Biochemist: The target is the Clp protease adaptor ClpS from an Acidobacteriota bacterium, and the binder is a nanobody, numbered sequentially along its chain.

Target: MTQTITRKEREDRSLEEKAPLFNVVLLNDDDHSYDYVIEMLQKIFCFSWQQAYDHAVEVDFTGRTILITCGLEEAQFARDQVHSYGVDHRIPHCRGSMSAIIEPAEPSAS

Starting nanobody: QVQLQESGGGLVQAGGSLRLSCAASGSISNFYAAGWYRQAPGKQRELVAAIYGVVLTYYANSVKGRFTISRDNAANTVYLQMNSLKPEDTAVYYCNVKTKYGRIGSPSYWGQGTQVTVSS

A model of the two together, with the target as the first chain:
């Protein structure tokens, strides 16, 4: 995967209109610790500690955070990884994984 | 019982500075995290800066390097130092505090807001 380039819409103009982009959005809840969110995001998305912490703050304070913007199949895979990550063992009676959604990205959101 | 008191807003010319204060009292005076939001007319409220404990900070990209959030635990007060102000920083600024340690989604408490107006 050419991560820094293939994420950009600029590389193939003939493919731009056939390759819509999607946001993977993490949603707030009251069932997970900050440590859980940071660990999960680092493991699934290979974020630095600071990137994962910033996302945890965003989701906590605003209700949502955009994790990545990518093609539909990659977005579905990422959402599914969030949904399958498992319970937060630090939280008694934690009911499961966090939730993520997929939404269309704005064309110039890069 | 007064819970959150914001102050420090006003009119300033572009390039100027303001310092916002948010004093917590009563049952919320021992908050673990705080944030500053802003809302311009016709726009959604956005998170500008946050502080977790006393040292872990967050800044929206639009304000990094210009704004600094800090906390004085002895005064139960959170500050937002705003430097190099621009007209697009014009908004009502709201303080928010969170009292439940260690987990996301904890209840939060809001101030009433203070107006910041930056003239060109």
């Amino acid at each position: 995967m050419t991560q820094t380039i293939t994420r950009k819409e600029r590389e193939d103009r003939s493919l731009e209109e056939k390759a819509p982009l999607f946001n993977v959005v993490l949603l707030n809840d009251d069932d997970h610790s900050y440590d859980y969110v940071i660990e999960m995001l680092q493991k699934i998305f290979c974020f630095s500690w600071q990137q994962a912490y910033d996302h945890a703050v965003e989701v906590d304070f605003t209700g949502r955070t955009i994790l990545i913007t990518c093609g539909l199949e990659e977005a579905q895979f990422a959402r599914d990884q969030v949904h399958s990550y498992g319970v937060d063992h630090r939280i008694p009676h934690c009911r499961g994984s966090m939730s993520a959604i997929i939404e269309p990205a704005e064309p110039s959101a890069s | 019982q007064v819970q959150l008191q914001e102050s420090g807003g006003g009119l300033v010319q572009a390039g100027g500075s303001l310092r916002l204060s948010c004093a917590a009292s009563g049952s919320i005076s021992n908050f673990y995290a705080a944030g500053w939001y802003r809302q311009a007319p016709g726009k959604q409220r956005e998170l500008v800066a946050a502080i977790y404990g006393v040292v872990l900070t967050y800044y929206a990209n639009s304000v990094k390097g210009r704004f600094t959030i800090s906390r004085d635990n002895a005064a139960n007060t959170v500050y937002l130092q705003m430097n190099s102000l621009k007209p697009e920083d014009t908004a009502v600024y709201y303080c928010n505090v969170k009292t439940k340690y260690g987990r996301i989604g904890s209840p939060s408490y809001w101030g009433q807001g203070t107006q910041v107006t930056v003239s060109s």

How does it sit?

Structural biologist: The structures are models, and every effect on binding is predicted from them, not measured. The nanobody's A33, Y37, L47, A50 and K98 surround the target's F61, and K98 forms a salt bridge with target D60. In CDR2, Y52, L56 and Y58 lie along the target helix bearing W49, Y53, V57 and E58. CDR3 makes backbone hydrogen bonds with the target's acidic loop around D29 and D30, and sets I104 among target residues including Y34, V37 and M98.

Biochemist: What does S106→G do in CDR3?

Structural biologist: Predicted binding is greatly reduced, and the mutant has no reliable placement. Serine only grazes target D60, so lost contacts explain little. Glycine may loosen the loop.

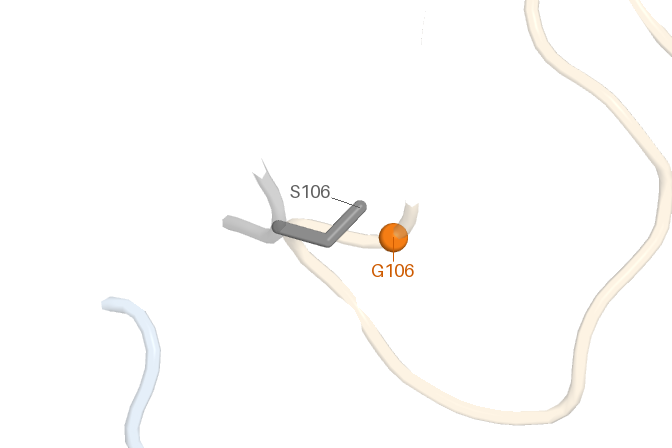
Close-up of S106→G, with the old side chain gray, the new orange, and no target residue (blue in these views) near enough to draw. Dashes in these pictures mark polar contacts in a single prediction; the text follows the consensus of the predictions, so the two can differ.

Biochemist: And L56→W + T57→I + G105→N?

Structural biologist: This is a far poorer predicted binder, with no dependable pose. In the incumbent, still the starting design, L56 rests against target W49 and Y53, T57 is peripheral, and G105's backbone bonds to target D29 and D60. Added bulk could crowd either CDR2 or CDR3.

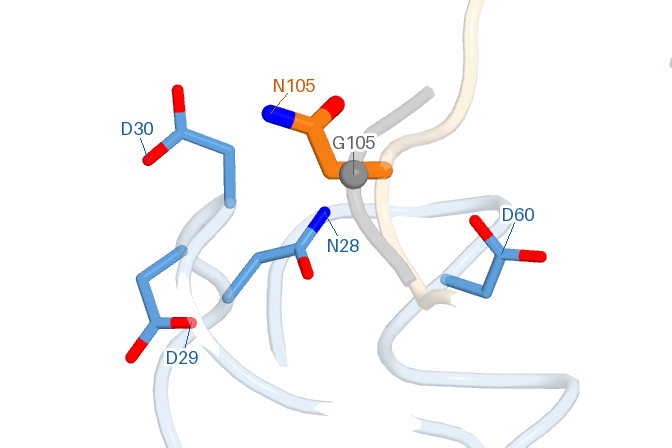
G105→N with target N28, D29, D30 and D60.

Biochemist: What about Y32→H + L56→Y + T57→H?

Structural biologist: Predicted binding is reduced. Tyrosine keeps leucine's contacts with target W49 and Y53, and position 57 stays marginal. In CDR1, position 32 loses its faint touch on target Y34 and D60, while G105 loses its bond to target D29. No single substitution can be blamed.

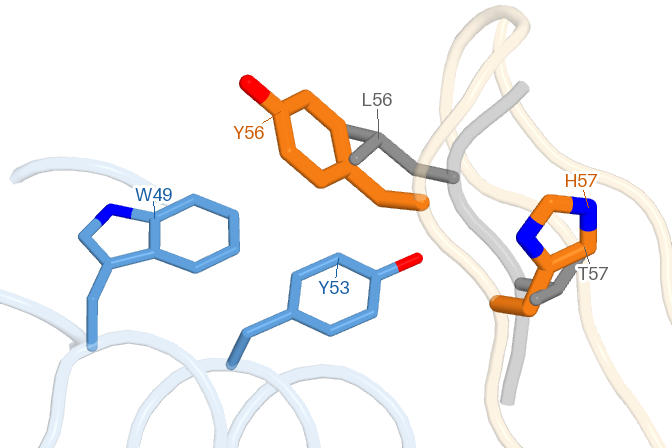
L56→Y + T57→H with target W49 and Y53.

Biochemist: Suppose CDR1 takes A33→G.

Structural biologist: That gives a poorer predicted binder. Alanine's methyl group meets the ring of target F61, which glycine cannot steadily reach. The nanobody's L47 also leaves target T62, and Y58 leaves target E58, suggesting that the methyl helps seat this face.

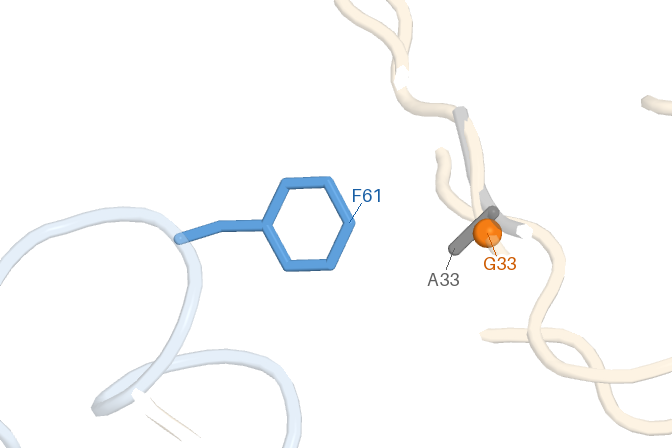
A33→G with target F61.

Biochemist: How does Y32→I + L56→V + G105→H fare?

Structural biologist: Predicted binding is sharply reduced, and no trustworthy pose emerges. Valine shortens the side chain facing target W49 and Y53, and histidine puts a ring where glycine nestles against the acidic loop. Either could matter, as could replacing the lightly engaged Y32.

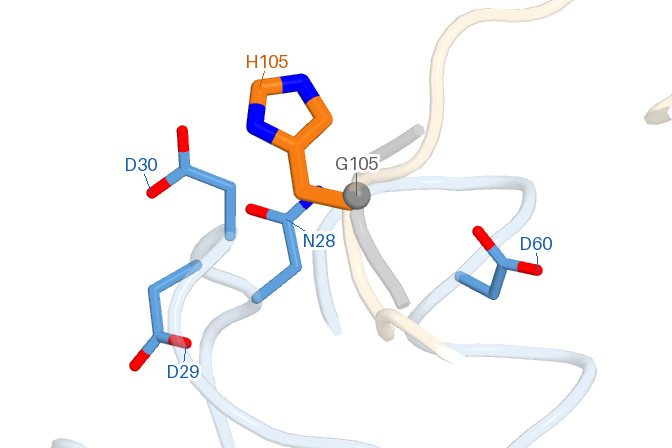
G105→H with target N28, D29, D30 and D60.

Biochemist: And Y32→F + G35→P + K98→I?

Structural biologist: It is a much poorer predicted binder, whose placement is uncertain. Isoleucine cannot keep K98's salt bridge to target D60, and proline may distort the nanobody strand near target F61. Phenylalanine removes only a hydroxyl, though the effects cannot be separated.

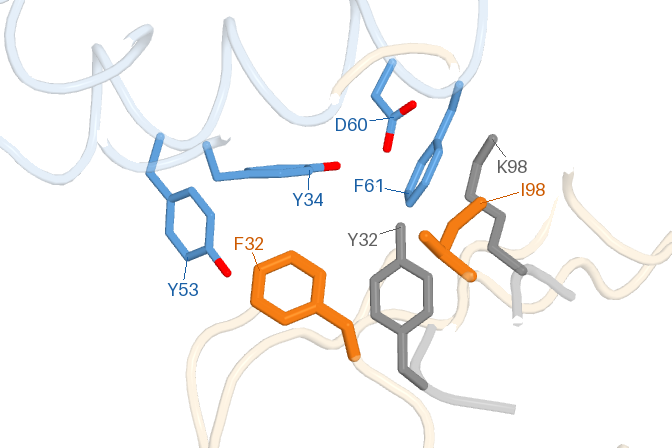
K98→I + Y32→F with target Y34, Y53, D60 and F61.

Biochemist: What comes of Y52→I + K100→R + S106→G?

Structural biologist: Predicted binding is improved, and this mutant becomes the incumbent. Y52 lies against target Y34 and Y53, whereas isoleucine meets Y53 and F61. K100 has no steady partner, but arginine forms a salt bridge with target D30, which G106 now brushes. These gains apparently outweigh losing L56's contact with target W49 and G105's bond to target D29. The credit is shared, and since S106→G alone is unfavorable, its neighbors seem to matter.

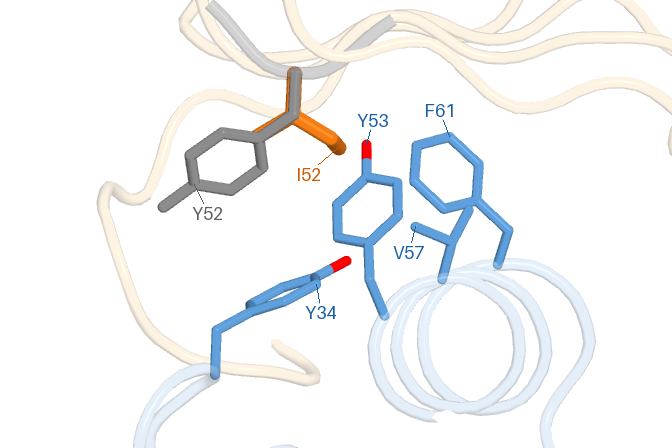
Y52→I with target Y34, Y53, V57 and F61.

Biochemist: From there, what does I52→N do?

Structural biologist: Predicted binding is greatly reduced. Asparagine hydrogen-bonds to target Y34 but gives up the contacts with Y53 and F61. The nanobody's I104 also shifts from target D29 and H32 toward N28. This aromatic patch seems to value a nonpolar partner over a hydrogen bond.

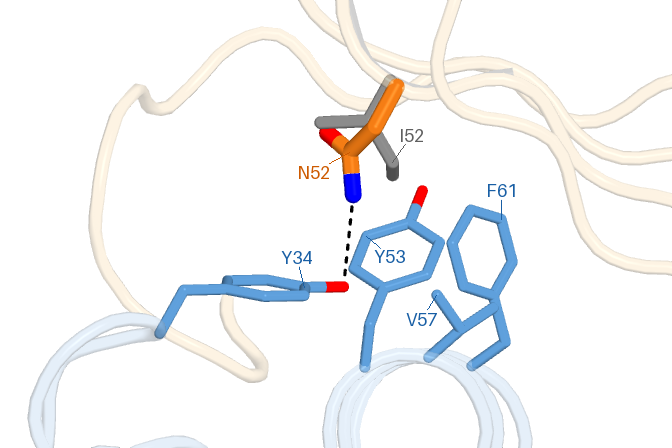
I52→N with target Y34, Y53, V57 and F61.

Biochemist: And G105→D in CDR3?

Structural biologist: A far poorer predicted binder results, without a settled pose. Glycine's backbone bonds to target D60, and aspartate would add both bulk and negative charge among target D29, D30 and D60.

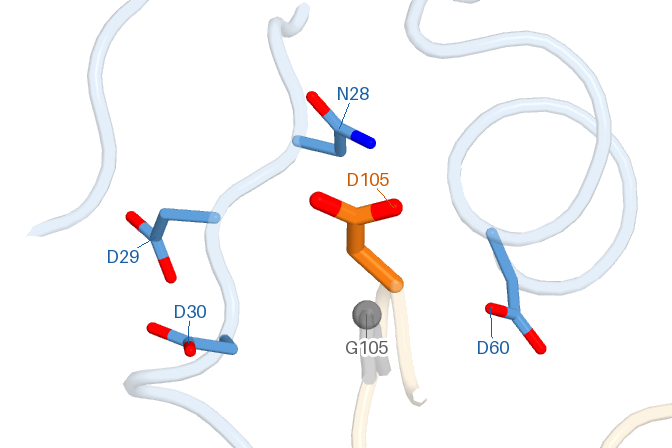
G105→D with target N28, D29, D30 and D60.

Biochemist: What about G35→Y at the end of CDR1?

Structural biologist: Predicted binding is heavily reduced, and the models offer no reliable arrangement. Glycine just skims target F61, so tyrosine probably fills space that the target's ring needs.

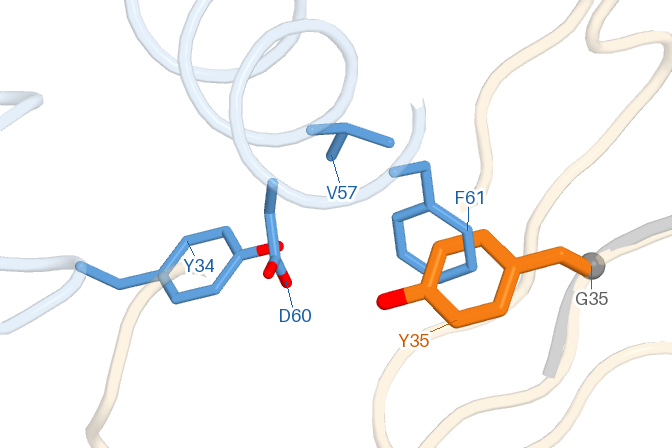
G35→Y laid onto the incumbent's pose, with target Y34, V57, D60 and F61.

Biochemist: How about G105→Y?

Structural biologist: This mutant is a much poorer predicted binder and cannot be placed with confidence. Tyrosine is uncharged, so repulsion alone cannot explain this position. Limited room where the backbone meets target D60, or a need for glycine's flexibility, would fit both substitutions.

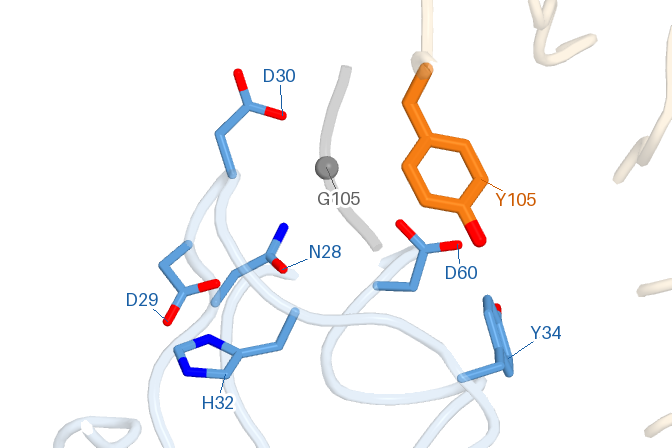
G105→Y laid onto the incumbent's pose, with target N28, D29, D30, H32, Y34 and D60.

Biochemist: What happens with Y101→K, also in CDR3?

Structural biologist: Predicted binding is improved, and the lysine is carried forward. The contacts do not explain it: neither residue steadily touches the target, and L56 even loses its backbone bond to target Y53. Extra positive charge near an acidic surface might help.

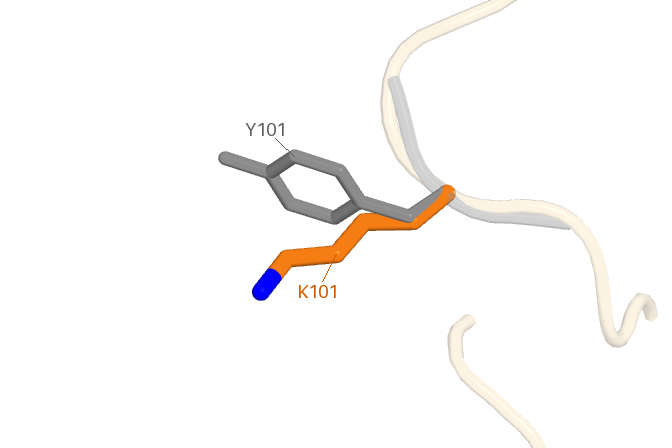
Y101→K, with no target residue near enough to draw.

Biochemist: And G105→N by itself, on this incumbent?

Structural biologist: Predicted binding is reduced. Asparagine keeps the backbone bond to target D60, hydrogen-bonds to N28 and leans against N28 and D29. However, neighboring G106 loses a backbone bond to target D30 that the incumbent has. Even a side chain that finds partners here seems to disturb the loop.

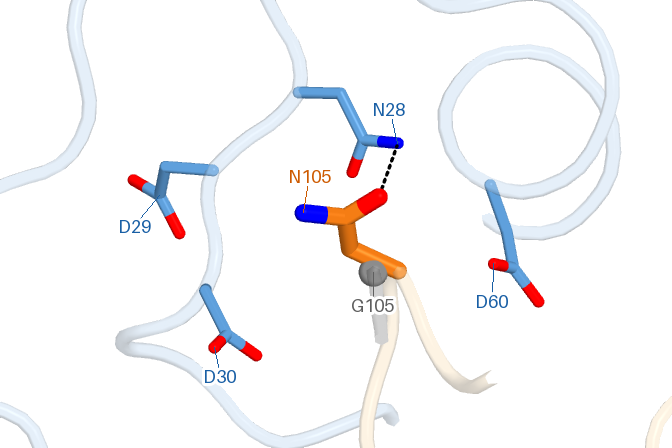
G105→N with target N28, D29, D30 and D60.

Biochemist: What does R100→Y do?

Structural biologist: It makes a far poorer predicted binder. The salt bridge to target D30 disappears, and tyrosine finds no lasting partner. G102 also loses its backbone bond to target Y34, and I104 its packing against target D29 and H32, so arginine probably anchors much of CDR3.

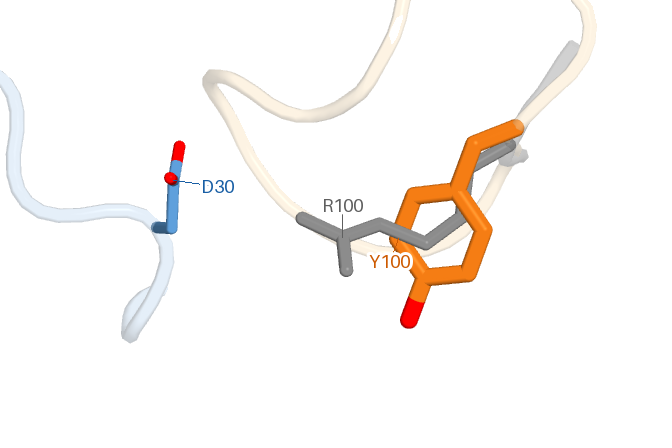
R100→Y with target D30.

Biochemist: And Y32→G in CDR1?

Structural biologist: This is a better predicted binder and the new incumbent. Neither residue holds a steady target contact, so the effect looks indirect. I52 gains contact with target V57, L56 recovers its bond to target Y53, and R100 adds a hydrogen bond to target D30's backbone. Removing the ring may let the neighboring loops settle.

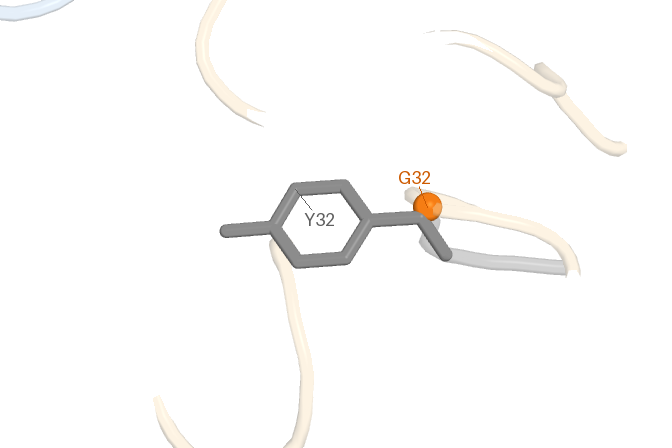
Y32→G, with no target residue near enough to draw.

Biochemist: What does A33→G do in this background?

Structural biologist: Predicted binding is essentially unchanged, so the incumbent keeps its alanine. Glycine loses the touch on target F61, and I52 slips off target V57. But A33 now only grazes F61, which may be why its methyl matters less than in the starting design.

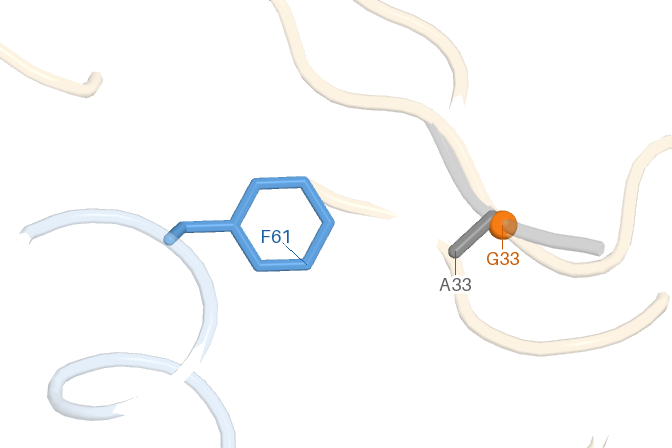
A33→G with target F61.

Biochemist: Which design comes out best overall?

Structural biologist: The one carrying Y32→G + Y52→I + K100→R + Y101→K + S106→G. It is a far better predicted binder than the start, with a confidently modelled interface.

Final nanobody: QVQLQESGGGLVQAGGSLRLSCAASGSISNFGAAGWYRQAPGKQRELVAAIIGVVLTYYANSVKGRFTISRDNAANTVYLQMNSLKPEDTAVYYCNVKTRKGRIGGPSYWGQGTQVTVSS

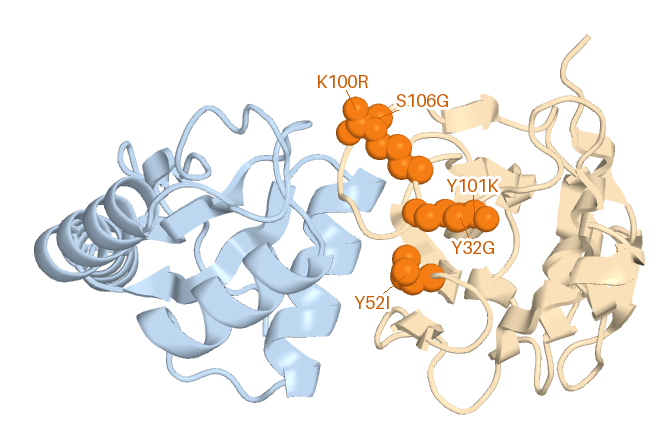
The final complex, with the target pale blue, the nanobody pale orange and the side chains that differ from the start as orange spheres.

Biochemist: So what does this target want from a binder?

Structural biologist: The predictions favor a nonpolar cradle for target F61, built from the nanobody's Y37, L47, A50 and I52, with glycine leaving room at 35. I52 also reaches target Y34, Y53 and V57, while L56 and Y58 follow the helix. They favor positive side chains facing the acidic patch, with K98 on target D60 and R100 on target D30. CDR3 does best with I104 tucked among target Y34, V37 and M98, and with glycines at 102, 105 and 106 making backbone bonds, although G106 is favorable only alongside other changes. Away from direct contact, glycine at 32 and lysine at 101 are preferred to tyrosine. The predictions argue against a small polar residue at 52, bulk at 35, trading R100 for an uncharged ring, and replacing G105, even with a residue that adds contacts.